Biochemist: The target is a bacterial protein annotated as a transposase or an inactivated derivative. What makes its surface hard to bind?

Structural biologist: It mixes two chemistries. Arginines and lysines (Arg19, Arg23, Lys104, Arg119, Arg127, Lys129) crowd around an oily, aromatic strip that includes Tyr113, Cys117, Tyr120 and Leu123. A binder must answer the charge without leaving the strip uncovered.

Target sequence: MARKPRFYLKGIPCHVVQRGNNRQACFFCDEDFGFYINSLQAALQRYSVQLHAFVLMTNHVHLLMTPDDVEGISRVMQSVGRDYVRYVNKHYRRSGTLFEGRHKASQIDSEQYLLQCQRYIELNPVRAKMVPHPAQYHWSSYQYHGLANQLDA

Biochemist: The starting binder is a 91-residue minibinder that makes its contacts through its third and fourth helices.

Starting binder sequence: DALERLLERMSPEQRREYDRLMRRFERSTSPAEVFRVSFRLHDLLNVAIDEVFGEEPDVADIRDEVLEIMEDRLDAQIQEAQRVERAIRAR

Computed backbone of the complex, before any changes:
């Protein structure tokens, strides 16, 4: 059965999750995280999407974004995904996909729930037992909260 | 799946608490409550994972799978609670 086209509403925040194939690692060293973040920043500016929060986990990504138009989030995810997969394949001499299928997306109806979702995202490394406190994880908006606002397009 | 394996092996006390929290989670019409209960569920499940699977070499993979399952359920329940809340406000 063909899936319905994904519809994003202008100005409505979305929680976006993209996972590695079979929960396999998507990031292998600090430089990989950095490349993804730089690619994300460029795509957000290009497609006019605001980033509220993020976490880059070893095998998946959480993003909290508000688009200016119905295509912005999809274009950001396509651009970052393509650029990052190309980088990984070249850098590690591999081929094929890195992420499992389409990203998942869920609408967040209010600013109150936006803050709760931001907290949920930034606490992911603590839930995963990677760090005892979110301040100790470098690849999330908790460390770069002011920086994440600067990544807005 | 890893959650089913965990639920079968966790202590009866933990299982009763899990069932209680899941009932609140599933009945909630408030996204704020769904998030709050989700944090408590994650805390409970992490303790149980450590107790049941803590000595297994793949405990990190087990934790990742359990968390993925719970994240999917959270997303679904948040969407349902938001739908219900909008309907209440429209009355």
């Amino acid at each position: 059965m063909a899936r319905k086209p994904r519809f994003y509403l202008k100005g409505i925040p979305c929680h976006v999750v993209q996972r590695g194939n079979n929960r396999q690692a998507c990031f292998f060293c600090d430089e990989d995280f950095g490349f993804y973040i730089n690619s994300l920043q460029a795509a957000l500016q290009r497609y006019s999407v605001q980033l509220h929060a993020f976490v880059l986990m070893t095998n998946h990504v959480h993003l909290l974004m508000t688009p200016d138009d119905v295509e912005g989030i999809s274009r950001v995810m396509q651009s970052v995904g393509r650029d990052y997969v190309r980088y990984v394949n070249k850098h590690y001499r591999r081929s094929g996909t890195l992420f499992e299928g389409r990203h998942k997306a869920s609408q967040i109806d209010s600013e109150q729930y936006l803050l709760q979702c931001q907290r949920y995202i930034e606490l992911n490394p603590v839930r995963a037992k990677m760090v005892p406190h979110p301040a100790q994880y470098h690849w999330s908006s908790y460390q770069y909260h002011g920086l994440a606002n600067q990544l807005d397009a | 799946d890893a959650l089913e394996r965990l639920l079968e092996r966790m202590s009866p006390e933990q299982r009763r608490e899990y069932d209680r929290l899941m009932r609140r989670f599933e009945r909630s019409t408030s996204p704020a409550e769904v998030f709050r209960v989700s944090f408590r569920l994650h805390d409970l499940l992490n303790v149980a994972i450590d107790e049941v699977f803590g000595e297994e070499p793949d405990v990190a993979d087990i934790r990742d799978e359990v968390l993925e399952i719970m994240e999917d359920r959270l997303d679904a329940q948040i969407q349902e609670a938001q739908r219900v809340e909008r309907a209440i406000r429209a009355r």

Structural biologist: Every structure and every outcome here is a computer model's estimate, with binding judged by a predicted interface score and nothing measured. Whether any design truly binds is unknown.

Biochemist: The first design pairs p.Ala32Val with p.Glu65Asp. Ala32, on helix 3, sits against target Tyr113; Glu65, on helix 4, forms a salt bridge with target Arg23.

Structural biologist: It is a much poorer predicted binder than the start, which stays the current lead. Val32 turns to target Gln112, while Asp65 keeps its salt bridge. The bulkier Val may fit less well, but these contacts don't explain so large a loss.

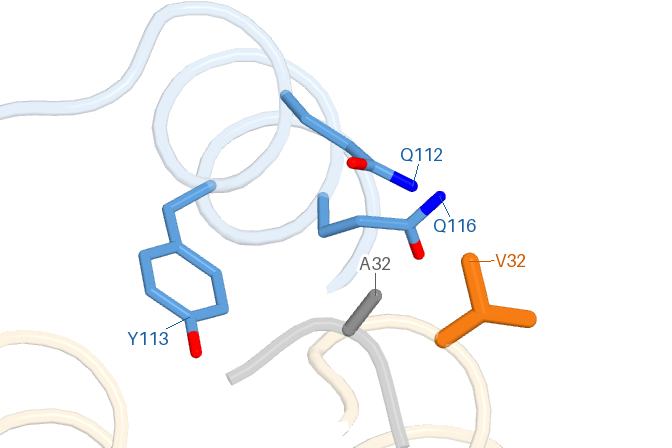
Binder mutation p.Ala32Val, with the old side chain in gray, the new one in orange and target Gln112, Tyr113 and Gln116 in blue. Each close-up shows one of several predicted models, with close polar atoms joined by dashes; the text counts only contacts that most of the models share.

Biochemist: Next, p.Ala32Gly comes with p.Glu68Arg. Glu68, on helix 4, has salt bridges to target Arg19 and Arg23.

Structural biologist: Together they are expected to reduce affinity sharply, so the lead is unchanged. Neither new side chain is placed with confidence. Arg68 probably repels the two target arginines that Glu68 had attracted.

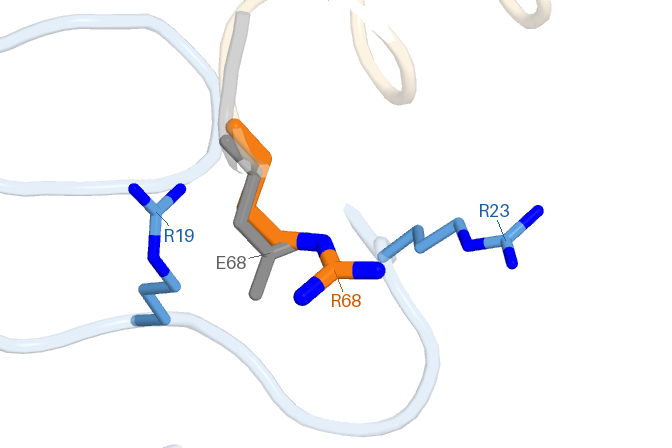
Binder mutation p.Glu68Arg beside target Arg19 and Arg23.

Biochemist: What about p.Glu68Gln with p.Asp75Phe? Asp75, on helix 4, hydrogen-bonds to target His15 and touches Ser106.

Structural biologist: Predicted binding is stronger, and this design becomes the current lead, carrying both mutations. Phe75 now lies against target His15, Ser106, Cys117 and Tyr120, and Gln68 still touches Arg19 and Arg23. A likely reason is the added aromatic contact, though the pair was not separated.

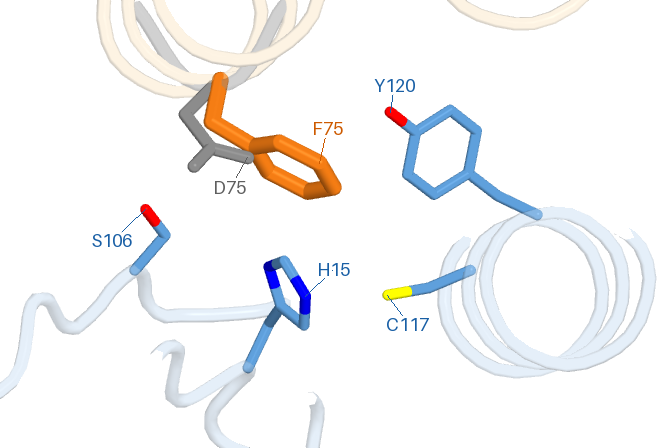
Binder mutation p.Asp75Phe with target His15, Ser106, Cys117 and Tyr120.

Biochemist: On that lead, p.Glu65Asp returns with p.Glu71Gln. Glu71, on helix 4, has a salt bridge to target Arg19 and hydrogen bonds to His62 and Tyr120.

Structural biologist: The pair is predicted to be strongly deleterious and is dropped. The model is unsure where either new side chain goes. Gln71 has no charge with which to pair Arg19, which may contribute.

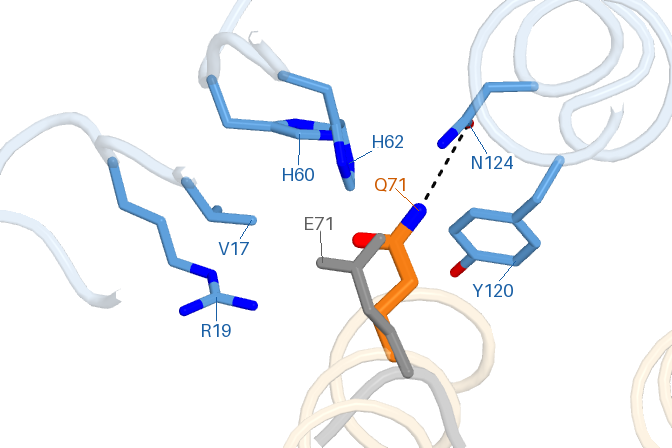
Binder mutation p.Glu71Gln near target Val17, Arg19, His60, His62, Tyr120 and Asn124.

Biochemist: Then p.Ala32Ser and p.Arg63Phe. Ala32 still rests on target Tyr113, and Arg63, on helix 4, lies against Ala128 and close to Lys129, a like charge.

Structural biologist: A large predicted loss; the lead stands. Ser32 hydrogen-bonds to target Gln116, and Phe63 covers Lys129 but no longer Ala128. Salt bridges from binder Asp61 and Asp64 to target Arg23 also vanish, which could outweigh the relief of like charges.

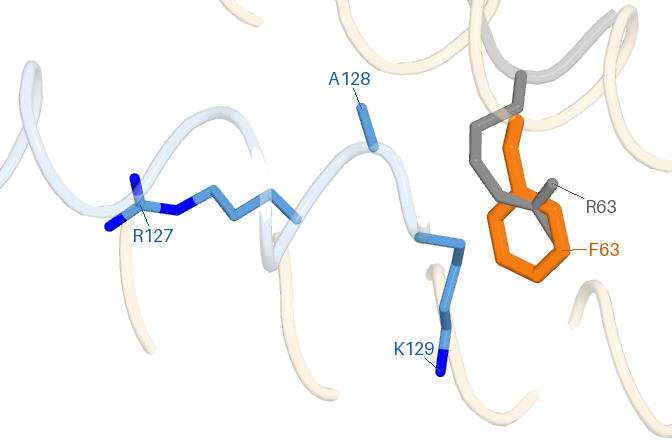
Binder mutation p.Arg63Phe with target Arg127, Ala128 and Lys129.

Biochemist: The next design joins p.Asp72Ala and p.Phe75Thr. Asp72, on helix 4, bridges target Arg19 and Lys104, while Phe75 covers the His15 to Tyr120 patch.

Structural biologist: Predicted binding is far weaker, and neither change is kept. No reliable position emerges for either replacement. The design gives up a negative charge and an aromatic ring at once, so the blame can't be divided.

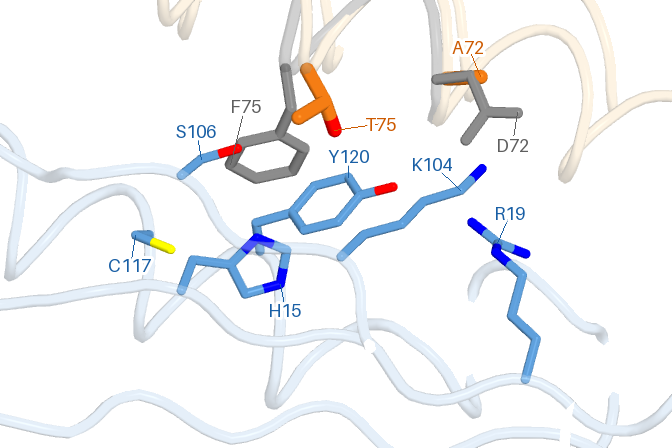
Binder mutations p.Phe75Thr and p.Asp72Ala, laid onto the earlier design's pose, with target His15, Arg19, Lys104, Ser106, Cys117 and Tyr120.

Biochemist: Now p.Glu71Arg with p.Gln82Ala. Glu71 pairs with target Arg19; Gln82, further along helix 4, hydrogen-bonds to the backbone of Gln107 and Asp109.

Structural biologist: This is a much poorer predicted binder, and the lead holds. The new side chains are not confidently placed. Arg71 would set positive against positive at Arg19, and Ala82 cannot make side-chain hydrogen bonds.

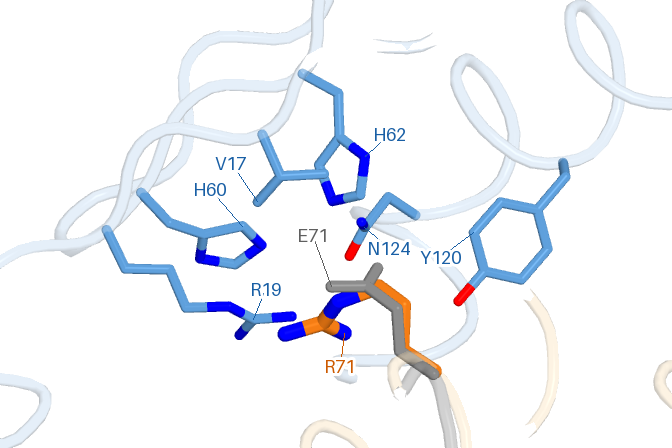
Binder mutation p.Glu71Arg, laid onto the earlier design's pose, with target Val17, Arg19, His60, His62, Tyr120 and Asn124.

Biochemist: And p.Phe39Asp with p.Gln82Ser? Phe39, on helix 3, packs against target Arg119, Tyr120 and Leu123.

Structural biologist: The pair is predicted to be roughly neutral, so the lead is not replaced. Asp39 gains a salt bridge to target Arg119, while Ser82 makes only faint contact with Gln107, Asp109 and Tyr113. The new charge pairing may offset what is lost.

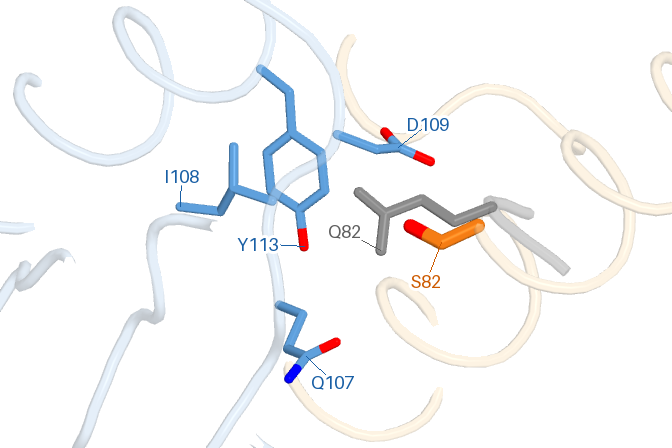
Binder mutation p.Gln82Ser near target Gln107, Ile108, Asp109 and Tyr113.

Biochemist: Next come p.Asp50Trp and p.Gln79Ser. Asp50, on helix 3, has a salt bridge to target Lys129; Gln79, on helix 4, touches Ser106 and hydrogen-bonds to the backbone of Gln107.

Structural biologist: They are expected to reduce affinity greatly, and the lead remains. Both new side chains are left uncertain by the model. Trp50 cannot replace the negative charge facing Lys129, one plausible cause.

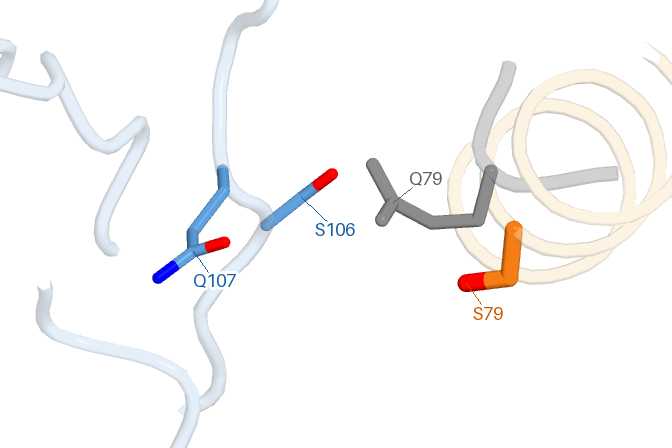
Binder mutation p.Gln79Ser beside target Ser106 and Gln107.

Biochemist: Consider p.Pro31His with p.Gln82Asn. Pro31, on helix 3, sits on target Tyr113.

Structural biologist: Another large predicted loss, with nothing carried forward. His31 still meets Tyr113, but Asn82 keeps only the hydrogen bond to the Gln107 backbone. Phe75 also shifts, leaving Cys117 and Tyr120 for Val17, Lys104 and Ala105. The shorter Asn may reach less well, though that hardly accounts for the size of the drop.

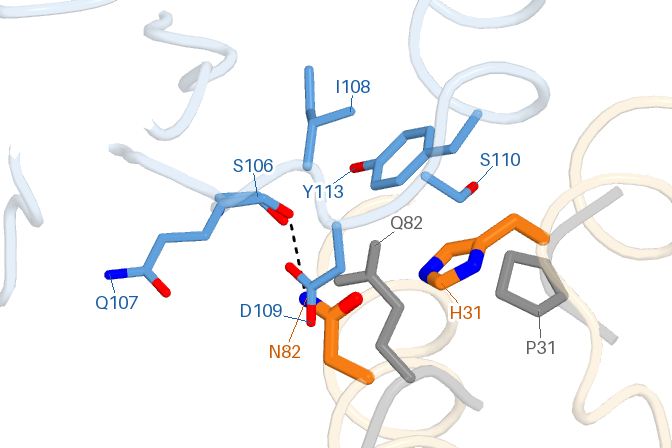
Binder mutations p.Gln82Asn and p.Pro31His with target Ser106, Gln107, Ile108, Asp109, Ser110 and Tyr113.

Biochemist: Then p.Phe39Met with p.Gln82Ala, which keeps position 39 hydrophobic but removes its ring.

Structural biologist: Predicted binding is much weaker, and the lead is retained. Met39 touches target Arg119 but loses Tyr120 and Leu123; Ala82 only grazes Asp109. Lost aromatic packing and lost polar contact could both matter.

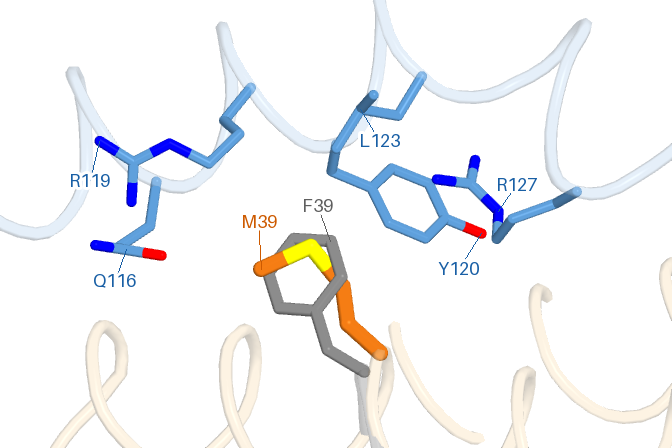
Binder mutation p.Phe39Met near target Gln116, Arg119, Tyr120, Leu123 and Arg127.

Biochemist: What of p.Phe75Ser with p.Gln82Tyr, one shrinking the oily contact and the other adding a ring near target Asp109?

Structural biologist: Together they are predicted to be highly deleterious; the lead keeps Phe75 and Gln82. The model cannot settle either side chain. Ser75 is too small and polar to replace Phe's coverage, but Tyr82's share is unknown.

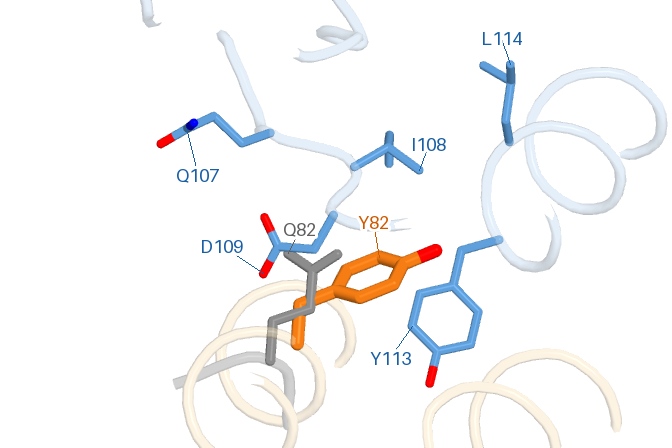
Binder mutation p.Gln82Tyr, laid onto the earlier design's pose, near target Gln107, Ile108, Asp109, Tyr113 and Leu114.

Biochemist: Now p.Gln79Ser with p.Gln82Asp, both at the stretch where the lead's glutamines hydrogen-bond to the target's backbone.

Structural biologist: It is a poorer predicted binder, by a clear margin, and is set aside. Ser79 makes little contact with Ser106 and Gln107. Asp82 still hydrogen-bonds to the Asp109 backbone, but it brings negative charge near that acidic residue, a possible penalty.

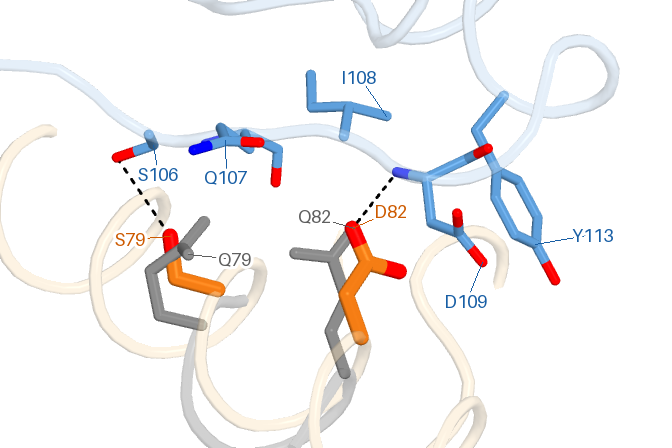
Binder mutations p.Gln82Asp and p.Gln79Ser near target Ser106, Gln107, Ile108, Asp109 and Tyr113.

Biochemist: The next pair is p.Leu67Asn and p.Gln68Glu. Leu67, on helix 4, packs on target Arg127 and Ala128; Gln68 touches Arg19 and Arg23.

Structural biologist: There is essentially no predicted change, so the lead keeps Leu67 and Gln68. Asn67 hydrogen-bonds to the Arg127 backbone, and Glu68 regains salt bridges to Arg19 and Arg23. Yet binder Asp61 and Glu65 lose theirs to Arg23, so the charge gains may simply cancel.

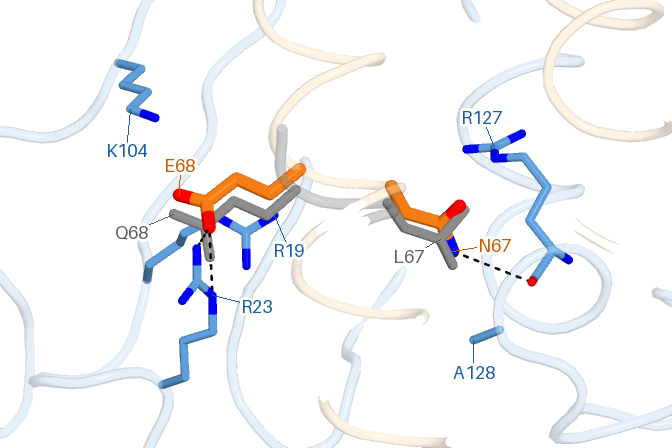
Binder mutations p.Gln68Glu and p.Leu67Asn with target Arg19, Arg23, Lys104, Arg127 and Ala128.

Biochemist: Try p.Arg63Phe again, this time with p.Phe75Gln.

Structural biologist: A steep predicted loss, and the lead is unchanged. Neither replacement has a trustworthy position. Gln75 is polar where Phe75 offered an aromatic surface, which may hurt, but Phe63 could contribute too.

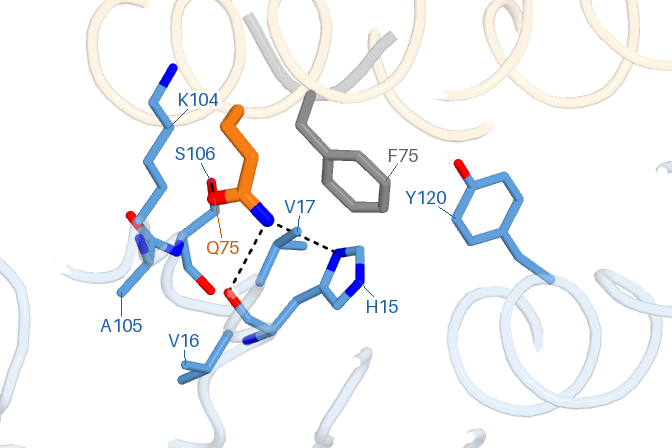
Binder mutation p.Phe75Gln near target His15, Val16, Val17, Lys104, Ala105, Ser106 and Tyr120.

Biochemist: And p.Glu65Lys with p.Gln82Thr? Glu65 pairs with target Arg23, and Gln82 holds the Gln107 and Asp109 backbone.

Structural biologist: The design is expected to bind far more weakly and is not adopted. Lys65 stays beside Arg23, now with like charge, and Thr82 scarcely reaches Asp109. Repulsion at Arg23 is a reasonable suspect, alongside the lost hydrogen bonds.

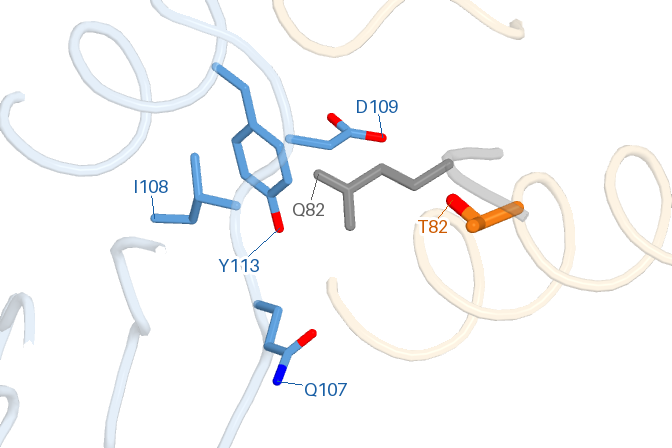
Binder mutation p.Gln82Thr near target Gln107, Ile108, Asp109 and Tyr113.

Biochemist: Next, p.Arg36Ser with p.Ile78Thr. Arg36, on helix 3, makes slight contact with target Gln116; Ile78, on helix 4, has no steady contact.

Structural biologist: The pair is predicted to be beneficial, and both mutations enter the current lead. Thr78 hydrogen-bonds to target Tyr113 and packs on it, while Ser36 touches nothing steadily. The new polar contact may help. Phe75 moves towards Val17, Lys104 and Ala105, as it did in the much weaker p.Pro31His design, so that shift alone is no explanation.

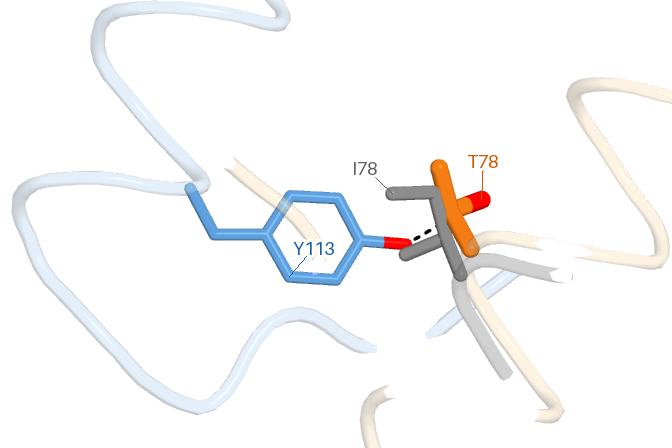
Binder mutation p.Ile78Thr beside target Tyr113.

Biochemist: So which design is best overall?

Structural biologist: This one, with p.Arg36Ser, p.Glu68Gln, p.Asp75Phe and p.Ile78Thr. Its predicted binding is far stronger than the start's.

Final binder sequence: DALERLLERMSPEQRREYDRLMRRFERSTSPAEVFSVSFRLHDLLNVAIDEVFGEEPDVADIRDEVLQIMEDRLFAQTQEAQRVERAIRAR

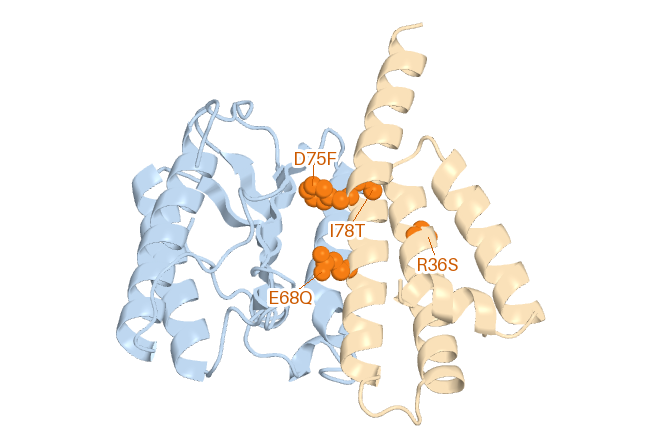
The whole final complex, with the target in pale blue, the binder in pale orange and the side chains that differ from the start as orange spheres.

Biochemist: What does this target want from a binder?

Structural biologist: The predictions favor acidic side chains facing the basic patches: Glu71 and Asp72 towards Arg19 and Lys104, Asp61 and Asp64 towards Arg23, and Asp50 towards Lys129. Avoid positive charge at 65, 68 and 71, where every design that tried it fell sharply. Position 68 itself tolerates Gln or Glu.

They also favor a large aromatic at 75: Thr, Ser and Gln there all came with large losses, though always beside a second mutation. Phe39 is a sound choice, but Asp can apparently stand in by pairing with Arg119. Keep Ala32 small and nonpolar, since Gly, Ser and Val all appeared in much weaker designs. At 78, a small side chain that can hydrogen-bond to Tyr113 looks useful.

Near Gln107 and Asp109, Gln79 and Gln82 remain the safest choices, as no replacement improved the prediction. Their individual worth is unsettled, because Ser82 was tolerated alongside Asp39 and no mutation was tested alone.